Fitting a nanobody to an actinomycete flavin reductase

An arginine reaches out from a strand of the target, a flavin reductase from Actinomycetes, bringing a long, charged side chain to a site rich in alanine and threonine. All structures and binding outcomes here are computed predictions, with no experimental measurement behind them.

Target sequence: MIGTRIDPGILRRVLGQFATGIVVVTAHTDDGLPVGMTVNSFCSVSLEPPLVLFCVSRASRLHPVFTAAPAFAVNVLGEAQRELSLAFARPGLDRFGTLSHRSGAGGVPLLPGALAVVTCTTASVTEAGDHDIVLGRVTELDCDPRSLADPLVFYGGAYRRLASRHADWWTAFS

Starting nanobody: QVQLQESGGGLVQAGGSLRLSCAASGSISRITTMGWYRQAPGKQREFVAISNDKSSNYAGSVKGRFTISRDNAKNTVYLQMNSLEPEDTAVYYCNVDTVNGPYWGQGTQVTVSA

A model of the two together, with the target as the first chain:
């Protein structure tokens, strides 16, 4: 008797019911080229020590870069940065062509205009099926605590916007 | 508890070379990265180089002149500094990172005279 196998397409659809933000993870290649990769597999892991993770497909051309990098940054995208998300989701290495950037701890590239930036040293890389889990220890944080910009959201396989959360009740009368 | 022992700083003429070293000892969790930062008087600490054995990053101002290397058997990181300039004058700090947090050396003075 053959055991039940999970269909990857159904799995993707079901997991897509979990809404996420969108990040671009950034690092340098061994020879100093800045690279970035759009993911939604970002997760907080621990507060003490401060740990985060993301997942990288073993089929990605950037997999060798992110699994070898001594440091990386997580750039949390705002809703106005949908085109940046699309640019860093494309295959290839040189998505920083004309894009200016600044440097964070460990020399990692930081994207302009990000909603928040989490800079990390790479703590470990763990094989997990067709992806590797990249664990980072947080070394630097950048976020404007007064910012009211909305995040770029991914849900049901599509980019989405936050609705007005608890908008004024009287707005419904206008 | 990790202890870091730095050495190799000193006074050198412009164009000269120095080699810094930093040995980590004590109750060491798995070391993930080792690196170097520097701080000139009146300035913020700035990144110089970092390595995890697979790859290294360098600050743009030192790339091509400085080389970071590690001896994992000795838990030691080195910084070979060539073609030194007066602008490289700073206290150089060793940094060792583990999953449980960073450790910093006491710093070693590098002074580059014109």
């Amino acid at each position: 008797m053959i055991g039940t196998r999970i269909d990857p397409g159904i799995l993707r659809r079901v997991l897509g019911q979990f809404a996420t933000g969108i990040v671009v993870v950034t690092a340098h290649t061994d020879d100093g080229l800045p690279v970035g990769m759009t993911v939604n597999s970002f997760c907080s892991v621990s507060l003490e020590p401060p740990l985060v993770l993301f997942c990288v497909s073993r089929a990605s051309r950037l997999h060798p870069v992110f699994t070898a990098a001594p440091a990386f940054a997580v750039n949390v995208l705002g809703e106005a940065q949908r085109e940046l998300s699309l640019a860093f989701a494309r295959p290839g290495l040189d998505r920083f062509g004309t894009l200016s950037h600044r440097s964070g701890a460990g020399g990692v590239p930081l994207l302009p205009g990000a909603l928040a930036v989490v800079t990390c040293t790479t703590a470990s890389v763990t094989e997990a099926g067709d992806h590797d889990i990249v664990l980072g220890r947080v070394t630097e944080l950048d976020c404007d605590p007064r910012s009211l910009a909305d995040p770029l959201v991914f849900y049901g396989g599509a980019y989405r916007r936050l609705a007005s959360r608890h908008a004024d009740w009287w707005t419904a009368f206008s | 508890q990790v202890q870091l022992q730095e050495s190799g700083g000193g006074l050198v003429q412009a164009g000269g070379s120095l080699r810094l070293s930093c040995a980590a000892s004590g109750s060491i969790s798995r070391i993930t990265t080792m690196g170097w930062y520097r701080q000139a008087p009146g300035k913020q600490r700035e990144f110089v180089a970092i390595s995890n054995d697979k790859s290294s990053n360098y600050a743009g101002s030192v790339k091509g002149r400085f080389t970071i290397s590690r001896d994992n058997a000795k838990n030691t990181v080195y910084l070979q500094m060539n073609s030194l300039e007066p602008e490289d004058t700073a206290v150089y700090y060793c940094n060792v990172d583990t999953v449980n947090g960073p450790y910093w050396g006491q710093g070693t003075q590098v002074t580059v005279s014109a």

Numbering runs sequentially along each chain, without an antibody scheme. At the start, the target's Arg137 forms a salt bridge with Asp97 in the binder's CDR3 loop. The CDR1 and CDR2 loops meet around the target's Pro70, and the binder's framework rests against the target's Gly106 and Gly107. Every substitution is made in the binder.

Would Ser55Met with Asp97Gly help or hurt the interaction with the target? The pair is predicted to help, and this becomes the best design so far. In CDR2, serine hydrogen-bonds to the target's Asp30 and touches Ala68, whereas the longer methionine lies across Thr29, Asp30, Ala68, Ala69 and Pro70. Glycine gives up the salt bridge and a hydrogen bond to the target's Thr121, while the binder's Val99 and Asn100 replace Thr98 in offering backbone hydrogen bonds to the arginine. Broader packing may outweigh the losses, though this design cannot separate the two substitutions.

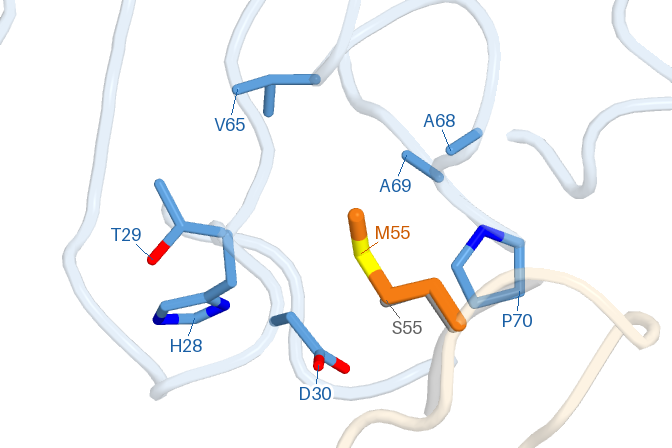
Ser55Met, with the old side chain gray, the new one orange, and target residues including Asp30, Ala68 and Pro70 blue. Dashes in these pictures mark polar contacts in a single prediction; the discussion ignores those that don't recur across predictions.

I'm curious: does Val99Tyr leave the target bound more firmly than the best design so far does? No, about as firmly in the prediction, so valine stays. This CDR3 position keeps its contact with the target's Leu51 and its backbone bond to Arg137. The ring also reaches the target's Pro49, to no evident benefit.

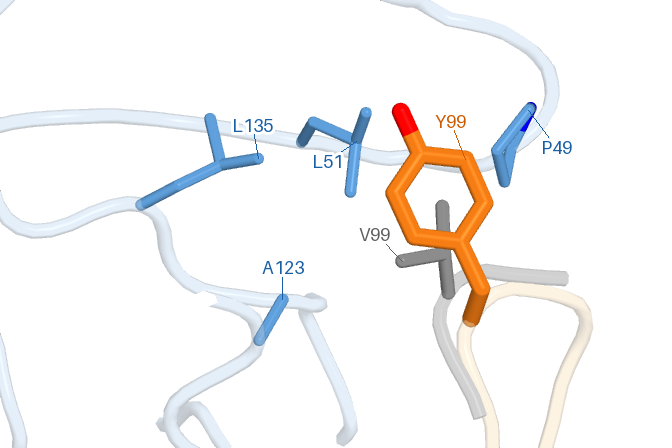
Val99Tyr beside the target's Pro49, Leu51, Ala123 and Leu135.

What happens to affinity when Met55Arg is introduced? Predicted affinity falls sharply. Arginine gains a salt bridge to the target's Asp30 and a hydrogen bond to the Pro64 backbone, but leaves Thr29, Ala69 and Pro70. This patch seems to prefer nonpolar coverage to charge pairing, and methionine stays.

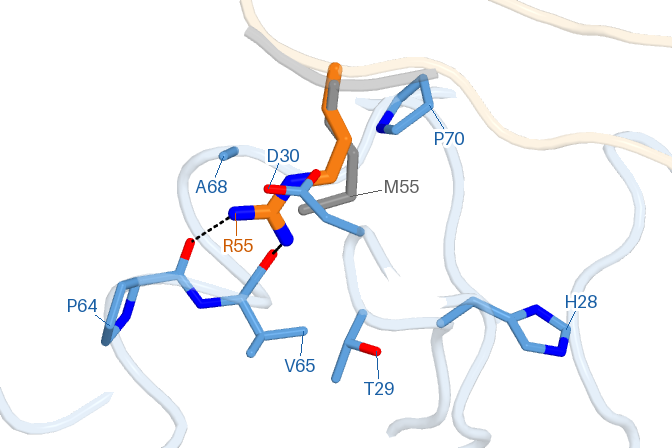
Met55Arg among the target's Asp30, Pro64, Ala68 and Pro70.

What does Ser56Asp do to binding? It greatly weakens predicted binding and is dropped. This CDR2 serine only grazes the target's Asp30, and the variant cannot be placed reliably on the target. Repulsion between the two carboxylates is one possible cause.

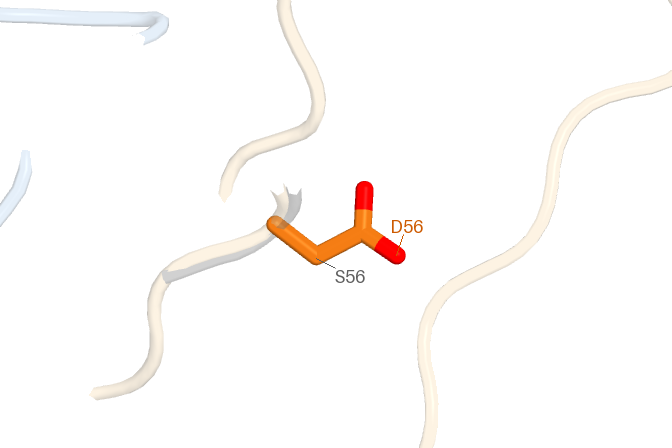
Ser56Asp laid onto the earlier design's pose, with no target residue close enough to draw.

What are Thr32Asn and Val99Met likely to do to binding? They are predicted to enhance it, and both carry forward. In CDR1, asparagine keeps threonine's contact with the target's Ala123 and adds a hydrogen bond to its backbone, which the binder's Arg30 now bonds to as well. Methionine retains valine's contacts and also reaches that alanine. A closer fit along this strand may explain the gain, with either substitution or both responsible.

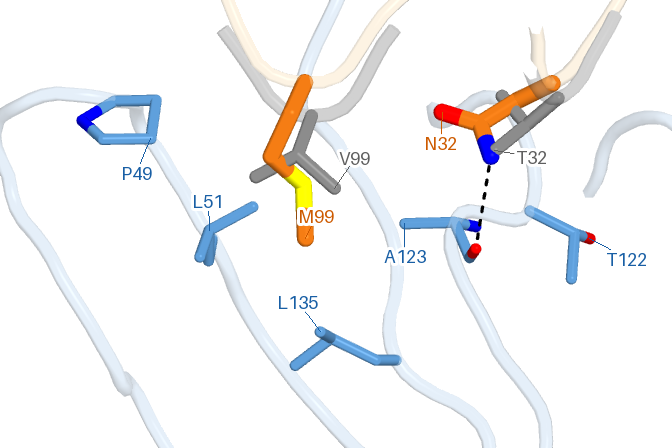
Thr32Asn and Val99Met near the target's Leu51, Thr122 and Ala123.

Does the variant with Met55Ser and Gly101Ala bind more tightly than the best design so far? No, it is predicted to bind less tightly, and neither is kept. Serine recovers its hydrogen bond to the target's Asp30 but gives up most of methionine's packing, and the binder's Asn57 slips off the target's Pro70. In CDR3, alanine only brushes the target's Arg137, as glycine does, so the lost packing looks the likelier cause.

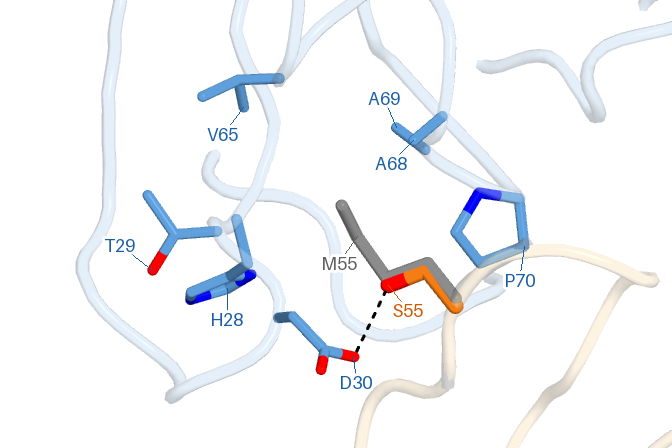
Met55Ser among the target's Thr29, Asp30, Ala68 and Pro70.

Would Ser51Asp with Asn52Gly help or hurt the interaction? They are predicted to hurt badly and are discarded. In CDR2, Asn52 hydrogen-bonds to the target's backbone at Ala68 and Ala69 and rests on Pro70, which the binder's Ser51 hardly reaches. No dependable arrangement emerges for the variant. Removing the amide could be responsible, as could adding a charge beside proline.

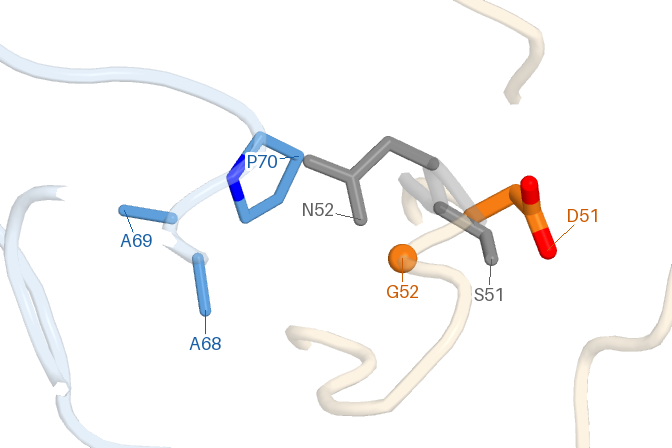
Ser51Asp and Asn52Gly laid onto the earlier pose, beside the target's Ala68, Ala69 and Pro70.

Do Asn57Ser and Gly101Arg leave the target bound more firmly? No, far less firmly in the model, so both are set aside. In CDR2, the shorter serine loses asparagine's hydrogen bond to the target's Thr29 backbone and most of its contact with Pro70. The new arginine only skims the target's Arg137, though it brings like charges near each other. Either effect could matter.

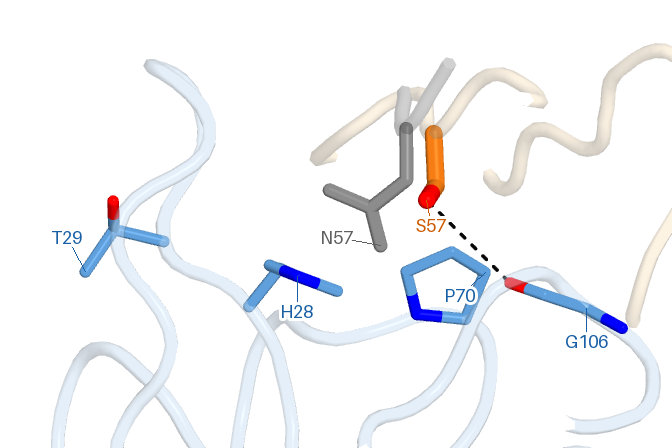
Asn57Ser near the target's His28, Thr29, Pro70 and Gly106.

What happens to affinity when Thr98Ile and Gly101Leu are introduced? Computed affinity falls steeply, and the pair is dropped. Both original CDR3 residues make only glancing contact with the target's Arg137, and the variant's placement is uncertain, so contacts do not explain the result. Bulkier nonpolar side chains might reshape the loop.

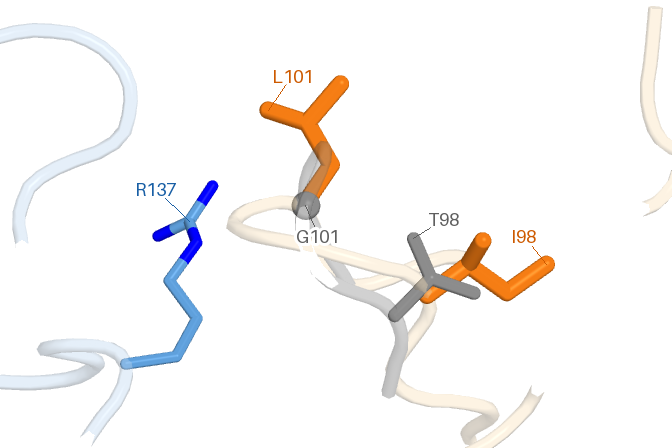
Thr98Ile and Gly101Leu laid onto the earlier pose, beside the target's Arg137.

What do Ser51Ile and Gly101Trp do to binding? They weaken predicted binding severely, and neither stays. Isoleucine remains at the fringe of the target's Pro70, and tryptophan merely grazes Glu48 and Arg137. Elsewhere, the binder's Lys54 loses its bond to the target's Thr67 backbone, and the binder's Asn57 trades the target's Thr29 and Pro70 for His28 and Gly106. The added bulk may disturb how CDR2 sits.

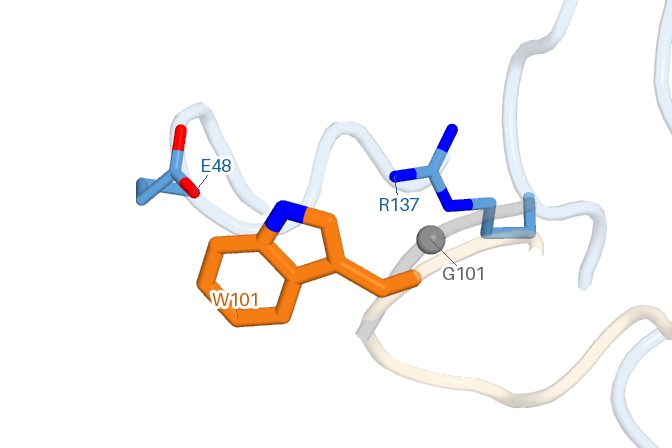
Gly101Trp beside the target's Glu48 and Arg137.

What are Thr33Leu and Asn100Gln likely to do to binding? They are expected to diminish it greatly and are left behind. Thr33 in CDR1 nestles against the target's Pro70 and Thr121, while Asn100 in CDR3 uses its backbone to bond to the target's Arg137. The variant finds no convincing position on the target. Leucine may be too large for threonine's space, but glutamine's part is unknown.

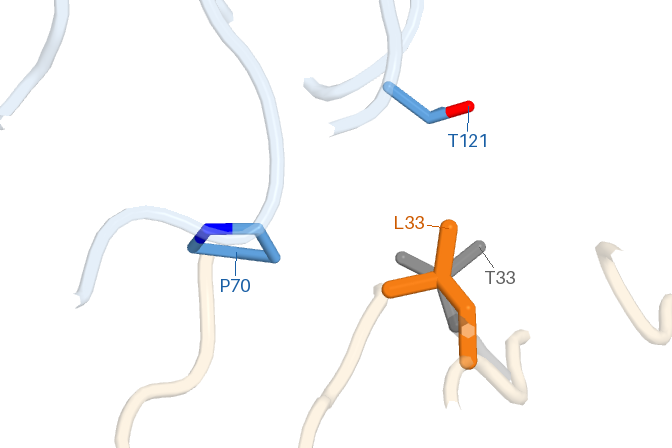
Thr33Leu beside the target's Pro70 and Thr121.

Does the variant with Ile50Val and Asn100Leu bind more tightly than the best design so far? No, less tightly as modelled, so neither is adopted. Valine in CDR2 still touches the target's Pro70, and leucine keeps the backbone bond to Arg137. The binder's Lys54 loses its bond to the target's Thr67, but contacts otherwise explain little.

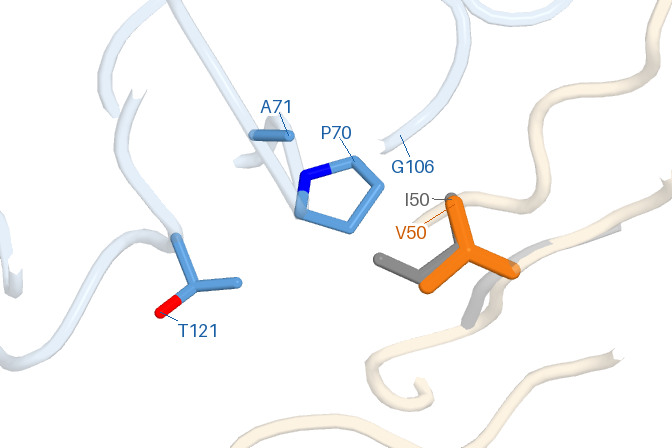
Ile50Val near the target's Pro70, Ala71, Gly106 and Thr121.

Would Asn57Ser with Pro102Arg help or hurt the interaction? They hurt it greatly in the prediction and are dropped, with no trustworthy bound structure to inspect. Serine again removes the amide that bonds to the target's Thr29, while in CDR3 a rigid proline becomes a positive charge near the target's Arg137. Both designs carrying Asn57Ser also add an arginine, so the cause remains ambiguous.

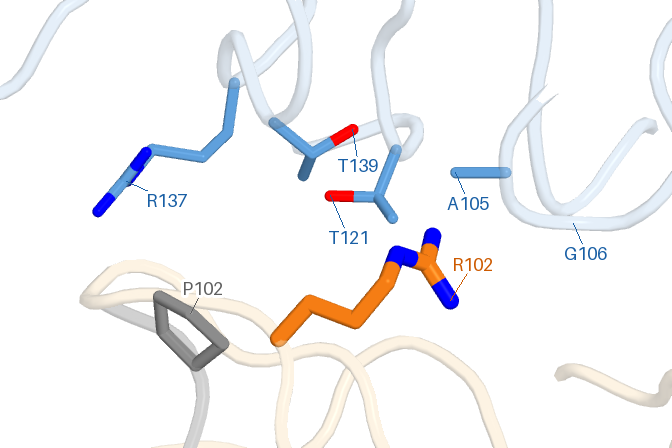
Pro102Arg with target residues including Thr121, Arg137 and Thr139.

Does Pro102Glu leave the target bound more firmly? No, predicted binding is about as firm, and proline stays. Despite its complementary charge, glutamate only brushes the target's Arg137 and Thr139, forming no salt bridge. The binder's Met99 gains contact with the target's Leu135, while the binder's Arg30 and Asn100 lose hydrogen bonds, changes that may cancel out.

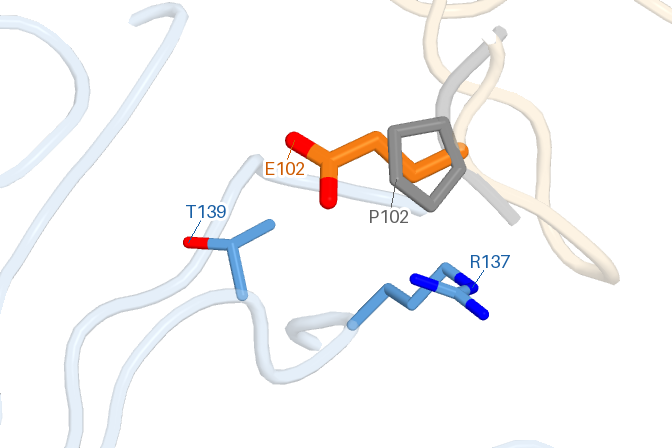
Pro102Glu beside the target's Arg137 and Thr139.

What happens to affinity when Gly97Asp is introduced? Predicted affinity rises, and the substitution is kept. Glycine has no steady contact, whereas the restored aspartate hydrogen-bonds to the target's Thr121 and forms a salt bridge with Arg137. Backbone bonding to that arginine shifts from the binder's Met99 and Asn100 back to Thr98, and the binder's Asn32 loses its hydrogen bond. This suggests that the earlier pairing of Ser55Met and Asp97Gly gains in spite of its glycine.

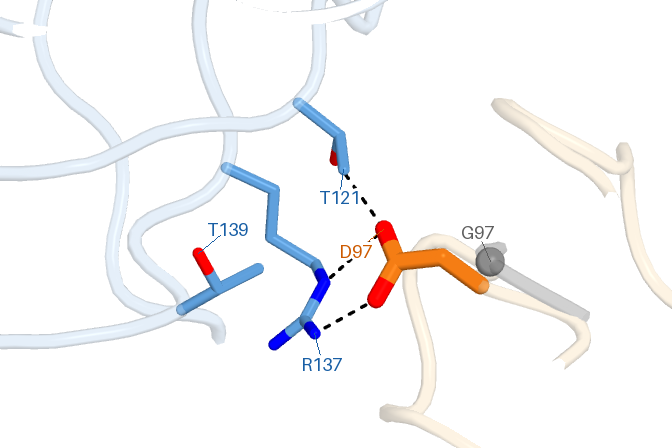
Gly97Asp beside the target's Thr121, Arg137 and Thr139.

This last design is the best overall. It differs from the start by Thr32Asn, Ser55Met and Val99Met, and is predicted to bind far better, with a confidently modelled interface.

Final nanobody: QVQLQESGGGLVQAGGSLRLSCAASGSISRINTMGWYRQAPGKQREFVAISNDKMSNYAGSVKGRFTISRDNAKNTVYLQMNSLEPEDTAVYYCNVDTMNGPYWGQGTQVTVSA

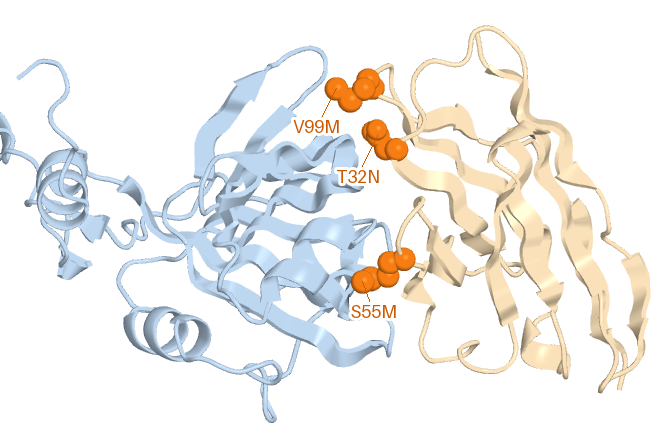
The final complex, with the target pale blue, the binder pale orange, and side chains that differ from the start as orange spheres.

What does this target want from a binder? The predictions most clearly favor aspartate at binder position 97, facing the target's Arg137 and Thr121, and a flexible nonpolar methionine at 55, covering the patch between the target's Asp30 and Pro70. They also favor Asn32 and Met99 in the binder, though only as a tested pair. The binder's Thr33, Ile50, Asn52 and Asn57 surround the target's Pro70, with both amides bonding to target backbone, and all seem worth keeping, although none is changed alone. Framework residues Tyr37 and Phe47 meet the target's Gly106 and remain untested.

The predictions disfavor arginine at binder position 55 and aspartate at 56. Every design that replaces the binder's Ser51, Asn100 or Gly101 also fares worse, always alongside another substitution, so those positions call for caution even though their side chains make little contact.